A nanobody against a cupin domain from Burkholderiales

The target is a cupin domain-containing protein from Burkholderiales, and the binder is a nanobody of 115 residues.

Target sequence: MPRSQVGMACALYVRDATDCFSDPFAVSFSSDDPWEKRMEHPLPDAPQRFVISHDAETDFKTGGLRDYSAYRDLGVAAATNGLVKAHVIRMIAPFRPELSVRHHHNVQFQWVYCLKGWFETDFEGIGRQRLVAGSCWVQPPGIRHTVVGWSDDCELLEILMPAEHETINDR

Starting nanobody: EVQLVESGGGLVQAGESLRLSCAASGSLDNILAIGWYRQPPGKQREGVAAIVSSGKIYYAESVKGRFAISKANAKNTVYLQMNSLRPEDTAVYYCKVFQGNDAYWGQGTQVTVSS

Here is the predicted structure of the unmutated complex.
């Protein structure tokens, strides 16, 4: 088996490549490090399903992580058996600095595309970045960041892997 | 759909107060949030205050402690009490509602604060 797949096995396991085989066969069991645990997430066994999500058929809902935004689920988490989550986020309240808590996410992949308006975030080590409609970014796993503003019409498409993850507030 | 009509704007001196009203009519189910936004001269429209469906209230930093948003459900009306007004509060003030997947704006009401 090529050694280049050992690098892939550290970043992504497939179920059959728990045949993953190096001395690393055993080592995936050893760490309490949240990063290592998340990097070892297997692909779900169950077949994925076709889903289509029309705007008229799904509503934005409040009650998610933050009350200042509403989320429209796109059915992707259910269709992928928890592999991927996709939702539209709409900002429904004015931005304030005390809502801006530095945090990071325990995810393997996070991608944000601005559908309307603009959204601005300060990324540790990179600085303040603004998405405008049509722009996107990839947030590397564990990058610490702080939301610093949004427009009155801000809507974002967010894609995360795995669908279930933790947001961890930082000081 | 929802229709919004703002009233209560006008010309006032710095330090004075105004109360804006936003009367909502139409189909009022599935309201996620309702609030006030403003567009100062030559600037982009910005959020002022909002009440979300949980009942939680948000204020922009620039108005916190001076402005108060409230609603009278029996009248389907949202208010913005604006105290200790400053010249920088001069703007067209808009009511906005988020309903289901839609958002609706009122026509706006002018507030002018002279020094």
């Amino acid at each position: 088996m090529p050694r280049s797949q050992v690098g892939m096995a550290c970043a992504l396991y497939v179920r059959d490549a728990t045949d993953c085989f190096s001395d690393p066969f055993a080592v995936s069991f050893s760490s309490d490090d949240p990063w290592e645990k998340r990097m070892e997430h297997p692909l779900p066994d169950a077949p994925q399903r076709f889903v289509i999500s029309h705007d008229a058929e799904t509503d934005f809902k409040t009650g998610g992580l933050r009350d200042y935004s509403a989320y429209r689920d796109l059915g992707v988490a259910a269709a992928t058996n928890g592999l991927v989550k996709a939702h539209v986020i709409r900002m429904i309240a004015p931005f304030r600095p005390e809502l801006s808590v530095r945090h990071h996410h325990n995810v393997q992949f996070q991608w944000v595309y601005c559908l309307k308006g603009w959204f601005e975030t300060d990324f540790e080590g990179i600085g303040r970045q603004r998405l405008v409609a049509g722009s996107c970014w990839v947030q590397p796993p564990g990058i610490r960041h702080t939301v610093v503003g949004w427009s009155d019409d801000c809507e974002l498409l967010e894609i995360l892997m795995p669908a279930e993850h933790e947001t961890i507030n930082d000081r | 759909e929802v229709q919004l009509v703002e009233s209560g704007g006008g010309l006032v001196q710095a330090g004075e107060s105004l109360r804006l009203s936003c009367a909502a009519s139409g189909s009022l189910d599935n309201i996620l949030a309702i609030g006030w936004y403003r567009q100062p001269p030559g600037k982009q429209r910005e959020g002022v205050a909002a009440i979300v469906s949980s009942g939680k209230i948000y204020y922009a930093e620039s108005v916190k402690g001076r402005f108060a948003i409230s609603k009278a459900n029996a009248k389907n009306t949202v208010y913005l009490q604006m105290n200790s007004l400053r010249p920088e509060d001069t703007a067209v003030y808009y009511c906005k509602v988020f309903q289901g997947n839609d958002a609706y704006w009122g026509q706006g009401t002018q507030v002018t604060v002279s020094s």

The site on the target consists mostly of loops, around D55 to Y68, I92 to R96 and D152, with R90 on a strand and L99 in a short helix. Numbering runs sequentially along each chain and follows no antibody scheme. All structures and binding effects here are computed, and experiments might show otherwise. Each step mutates the reference, meaning the best nanobody so far.

The first step is L32I/N101Y. In CDR1, L32 lies against target F60 and T62. In CDR3, N101 hydrogen bonds to the backbone of target D55, T58 and F60. The variant is a better predicted binder and becomes the reference. I32 keeps only F60, while Y101 hydrogen bonds to target D55 and rests against A56, F60 and R72. The ring's wider reach may explain the gain, though the mutations are not separated.

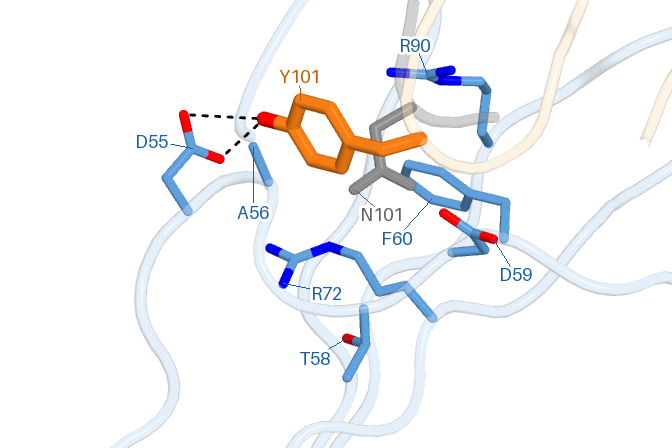
N101Y beside target D55, F60 and R72, with the old side chain gray, the new one orange and target residues blue. These views use one predicted model apiece and draw its polar contacts as dashes; the description keeps to bonds found in a majority of the models.

S53A/Y101N trims a CDR2 serine that grazes target T62 and takes the ring away from D55, A56, F60 and R72. Predicted binding is worse. A53 has no lasting partner, and N101 regains its backbone hydrogen bonds without reaching target A56 or R72. Those polar bonds seem not to replace the ring, although S53A may contribute.

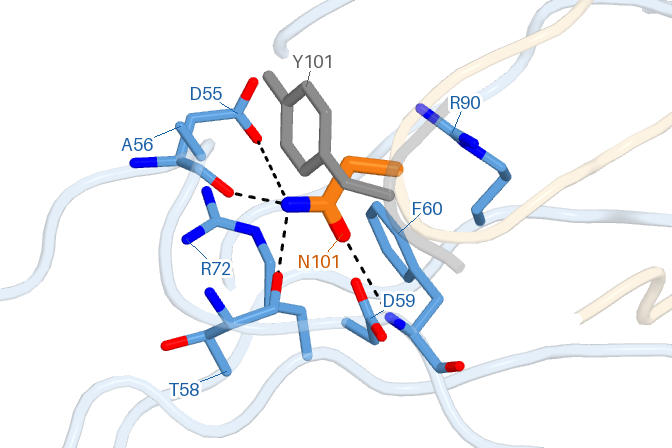
Y101N with target D55, A56, F60 and R72.

F98M/Y101N pairs the same reversion with a change to CDR3's F98, which sits against target R90 and I92. This is a far poorer predicted binder, with no reliable placement on the target. Since the previous step lost less, suspicion falls on the flexible methionine.

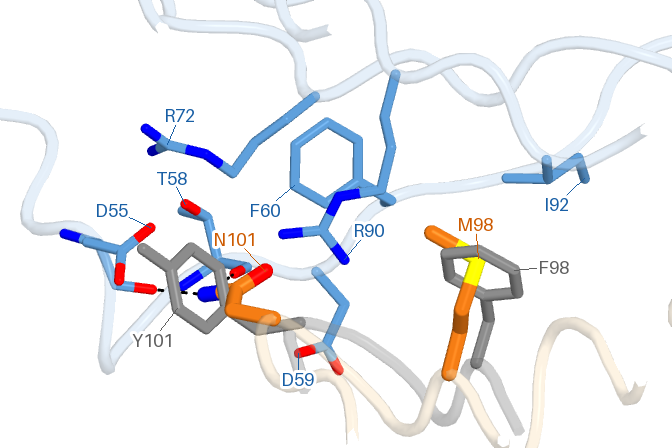
Y101N and F98M with target F60, R72, R90 and I92.

Y58D/Y101S replaces both Y101, on the target's D55 loop, and CDR2's Y58, which spans target D67, Y68, A93, P94 and L99. The variant is predicted to bind far worse. Its position is uncertain, but losing two broad rings and bringing an acid toward target D67 are plausible causes.

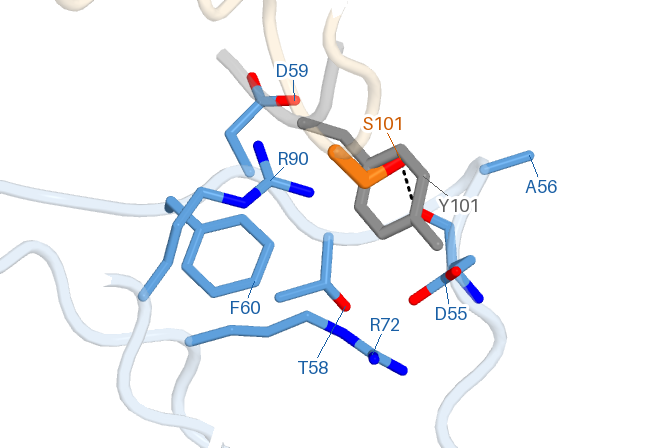
Y101S with target D55, A56, F60 and R72.

F98Y/Y101N adds a hydroxyl to the ring on target R90 and I92, and again removes the ring beside F60 and R72. The result is a much poorer predicted binder. Y98 keeps both partners and hydrogen bonds to the backbone of target M91 and D152, while N101 again falls short of R72. The contacts do not explain why the loss so exceeds that of S53A/Y101N.

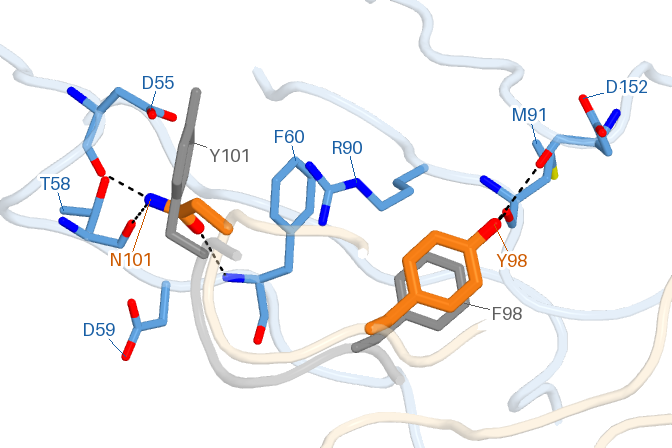
Y101N and F98Y with target F60, R90, M91 and D152.

F98A, made alone, cuts the side chain on target R90 and I92 down to a methyl group. Predicted binding is far worse, and no dependable complex emerges. Here the loss belongs to position 98, whose ring probably covers the isoleucine and the arginine's hydrocarbon stem as alanine cannot.

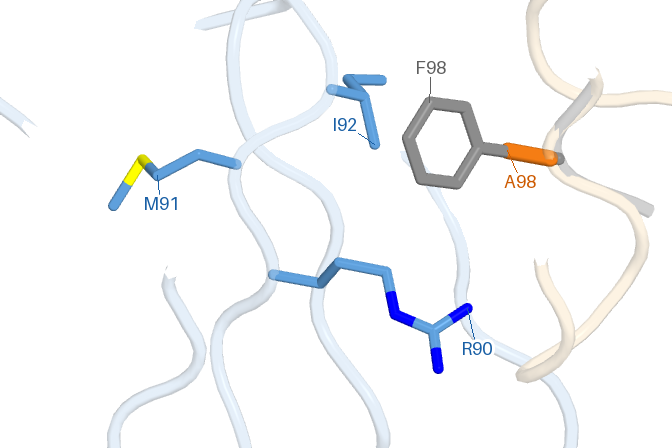
F98A laid onto the reference's pose, with target R90, M91 and I92.

Y58N/F98D puts small polar residues in place of the rings on target Y68 and L99 and on R90 and I92. The pair is predicted to bind much worse, with no trustworthy pose. An aspartate might seem to suit target R90, but it would do little to cover I92. The share due to N58 is unknown.

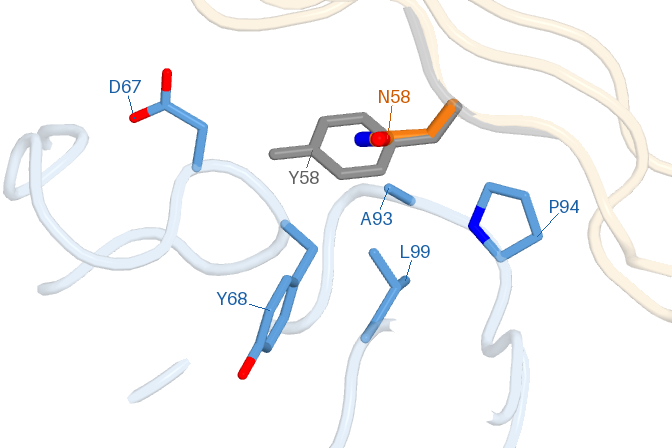
Y58N laid onto the reference's pose, with target D67, Y68, A93, P94 and L99.

Y58F/F98Y removes the hydroxyl from the ring by target D67 and Y68 and adds one to the ring by R90 and I92. It gives a far poorer predicted binder. Both rings keep their neighbors, though binder S54 loses its hydrogen bond to target D67. The contacts explain little, but F98Y has now accompanied two large losses, suggesting that its hydroxyl is poorly accommodated.

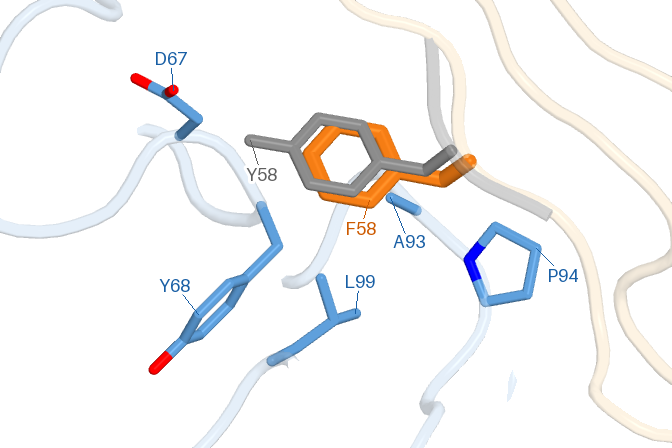
Y58F with target D67, Y68, A93, P94 and L99.

F98K/A103W changes the ring on target R90 and I92 along with a CDR3 alanine that only brushes R90. This variant is predicted to bind far worse and cannot be placed with confidence. Lysine would bring positive charge toward the target's arginine, and the tryptophan cannot be judged separately.

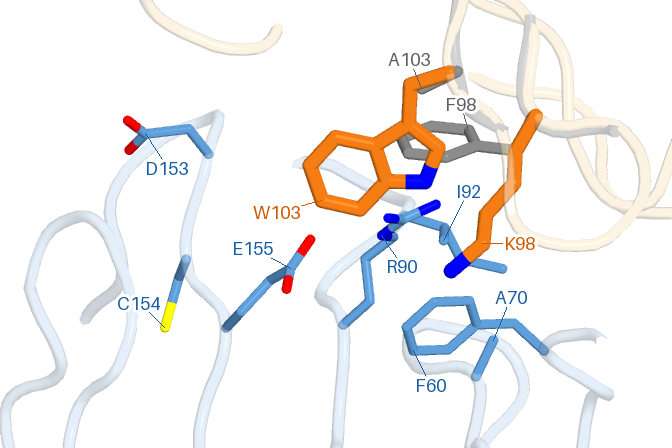
F98K and A103W laid onto the reference's pose, with target R90, I92 and E155.

A103Q lengthens that same alanine at the edge of target R90. The variant is predicted to bind better and becomes the reference. Q103 lies against the arginine, so a longer, neutral side chain probably adds contact that alanine is too short to make.

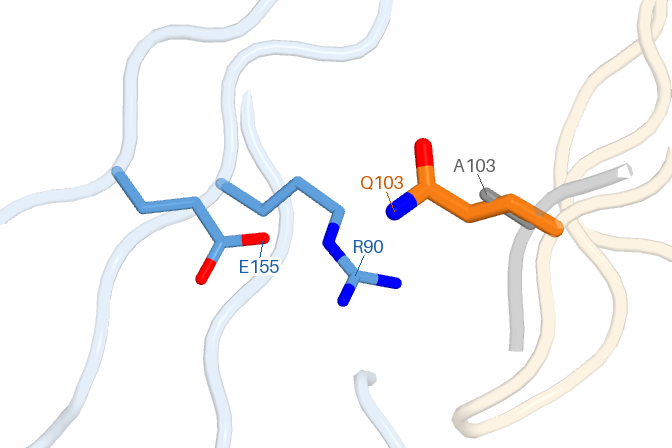
A103Q with target R90 and E155.

K56N/Y59P alters two CDR2 residues with only glancing contacts, K56 near target L65 and D67, and Y59 near target P94, F95 and R96. The pair makes a better predicted binder and is carried forward. N56 hydrogen bonds to target D67, as binder Y58 now does too. P59 rests against target R96 and hydrogen bonds to it through the backbone. A closer fit of this segment seems likely, but neither mutation can take the credit alone.

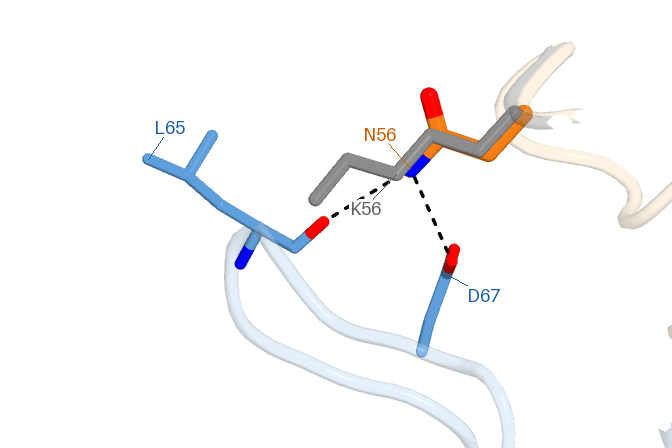
K56N with target L65 and D67.

G100R adds a side chain to a CDR3 glycine whose backbone hydrogen bonds to that of target F60. Predicted binding becomes far worse. R100 keeps that bond and forms a salt bridge with target D59, but it approaches the like charge of target K61, and binder N30 loses its hydrogen bond to D59. The arginine may disturb its neighbors more than the salt bridge repays.

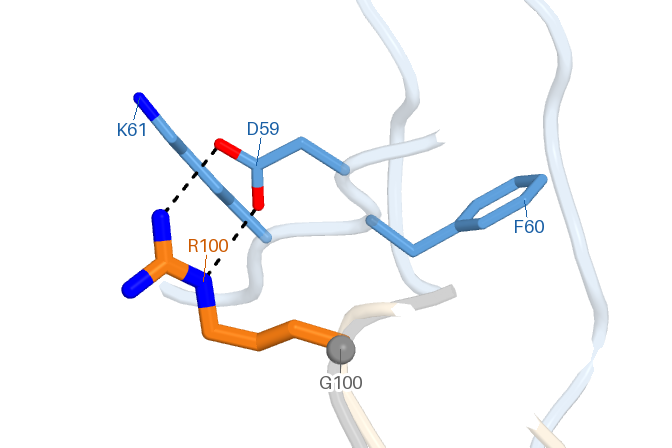
G100R with target D59, F60 and K61.

Y58W/Y101M exchanges the tyrosine on target D67, Y68, A93 and L99 and the one on D55, A56, F60 and R72. The variant is a much poorer predicted binder. W58 keeps those neighbors and reaches target R96, but lacks the bond to D67's backbone. M101 loses target A56 and the hydrogen bonds to D55 and D59. Both sites may need tyrosine's particular combination of shape and hydroxyl.

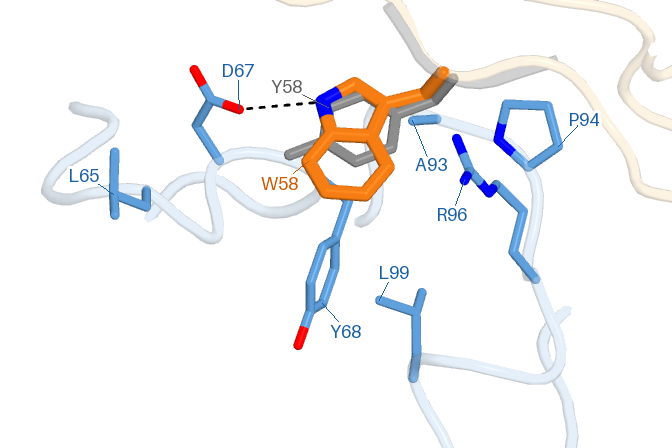
Y58W with target D67, Y68, A93, R96 and L99.

S53L/Y58E enlarges the serine near target T62 and replaces the tyrosine bonded to target D67. It is predicted to bind far worse, and its placement is unresolved. As with Y58D, an acid facing D67 is a likely liability, though the leucine may also matter.

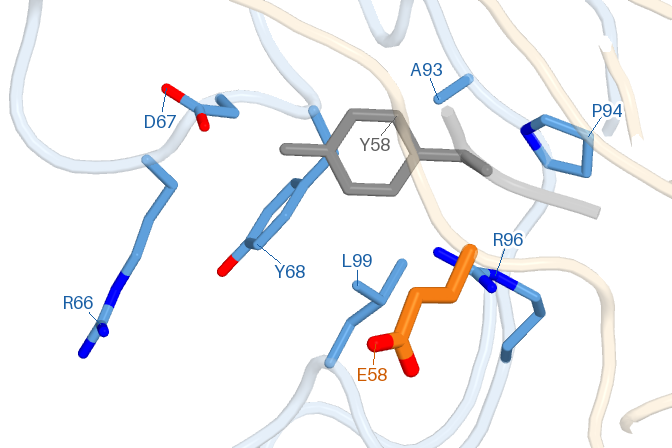
Y58E with target D67, Y68, A93 and L99.

N30S/F98L shortens a CDR1 asparagine that hydrogen bonds to target D59 and replaces the ring on R90 and I92. A far poorer predicted binder results. S30 finds no steady partner, and L98 touches target I92 but not R90. Hydrophobicity alone seems insufficient at 98, although the lost hydrogen bond could share the blame.

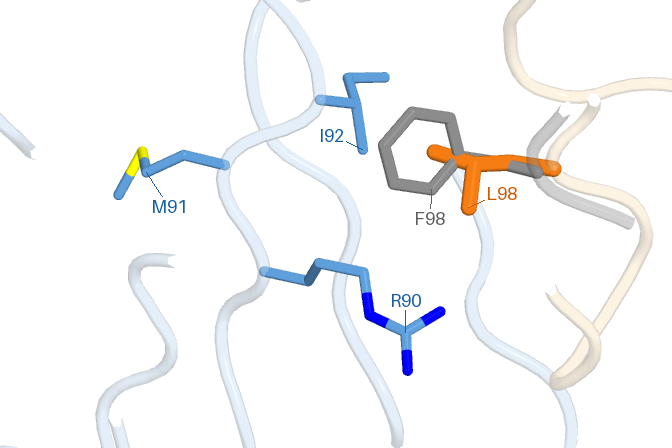
F98L with target R90, M91 and I92.

G100R/Y101W changes the glycine paired with target F60 and the tyrosine spanning D55 to R72. The variant is predicted to bind much worse. R100 again bridges to target D59 while binder N30 lets go of it, and W101 touches T58 and D59 in place of D55, A56, F60 and R72. The larger ring seems displaced, but G100R causes a large loss even alone.

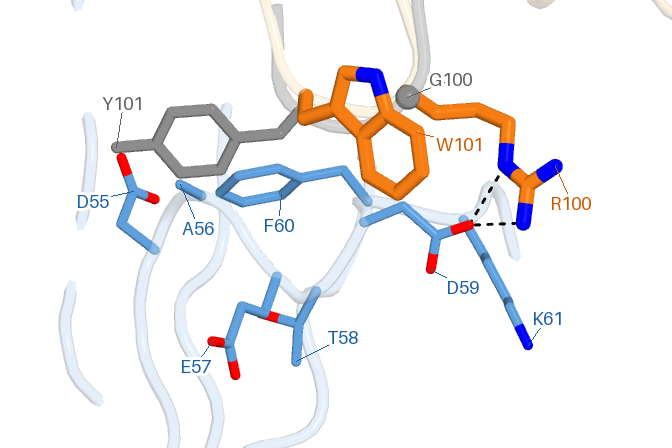
Y101W and G100R with target D55, T58, D59 and F60.

The best design carries L32I/K56N/Y59P/N101Y/A103Q. It is a far better predicted binder than the starting nanobody, and its interface is modelled with confidence.

Final nanobody: EVQLVESGGGLVQAGESLRLSCAASGSLDNIIAIGWYRQPPGKQREGVAAIVSSGNIYPAESVKGRFAISKANAKNTVYLQMNSLRPEDTAVYYCKVFQGYDQYWGQGTQVTVSS

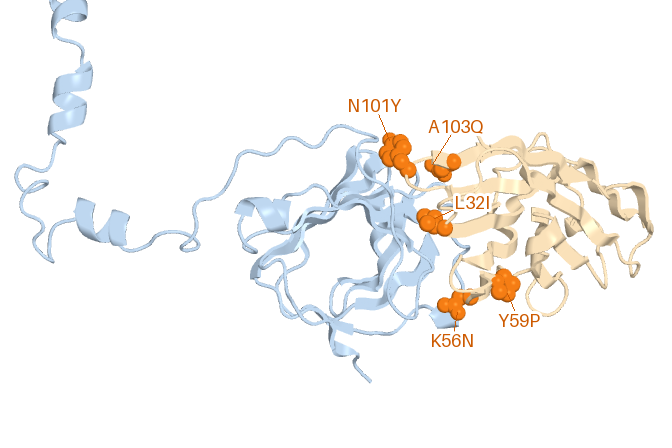
The final complex, with the target pale blue, the binder pale orange and side chains that differ from the start as orange spheres.

The predictions favor a binder that presents three aromatic rings to this target. Phenylalanine at binder position 98 covers target R90 and I92, and every variant that replaces it is predicted to bind far worse. Tyrosine at 101 fits among target D55, A56, F60 and R72, and tyrosine at 58 joins hydrogen bonding at D67 to contact with Y68, A93 and L99. The case for these tyrosines is less direct, since neither is changed alone.

Around the rings, the predictions favor neutral side chains: glutamine at 103 against target R90 and, as a pair, asparagine at 56 by D67 with proline at 59 by R96. They favor keeping glycine at 100, with N30 bonded to target D59. What they disfavor is arginine at 100, acids at 58, charge or an added hydroxyl at 98, and trading the rings for smaller or bulkier groups, even where a new hydrogen bond or salt bridge forms.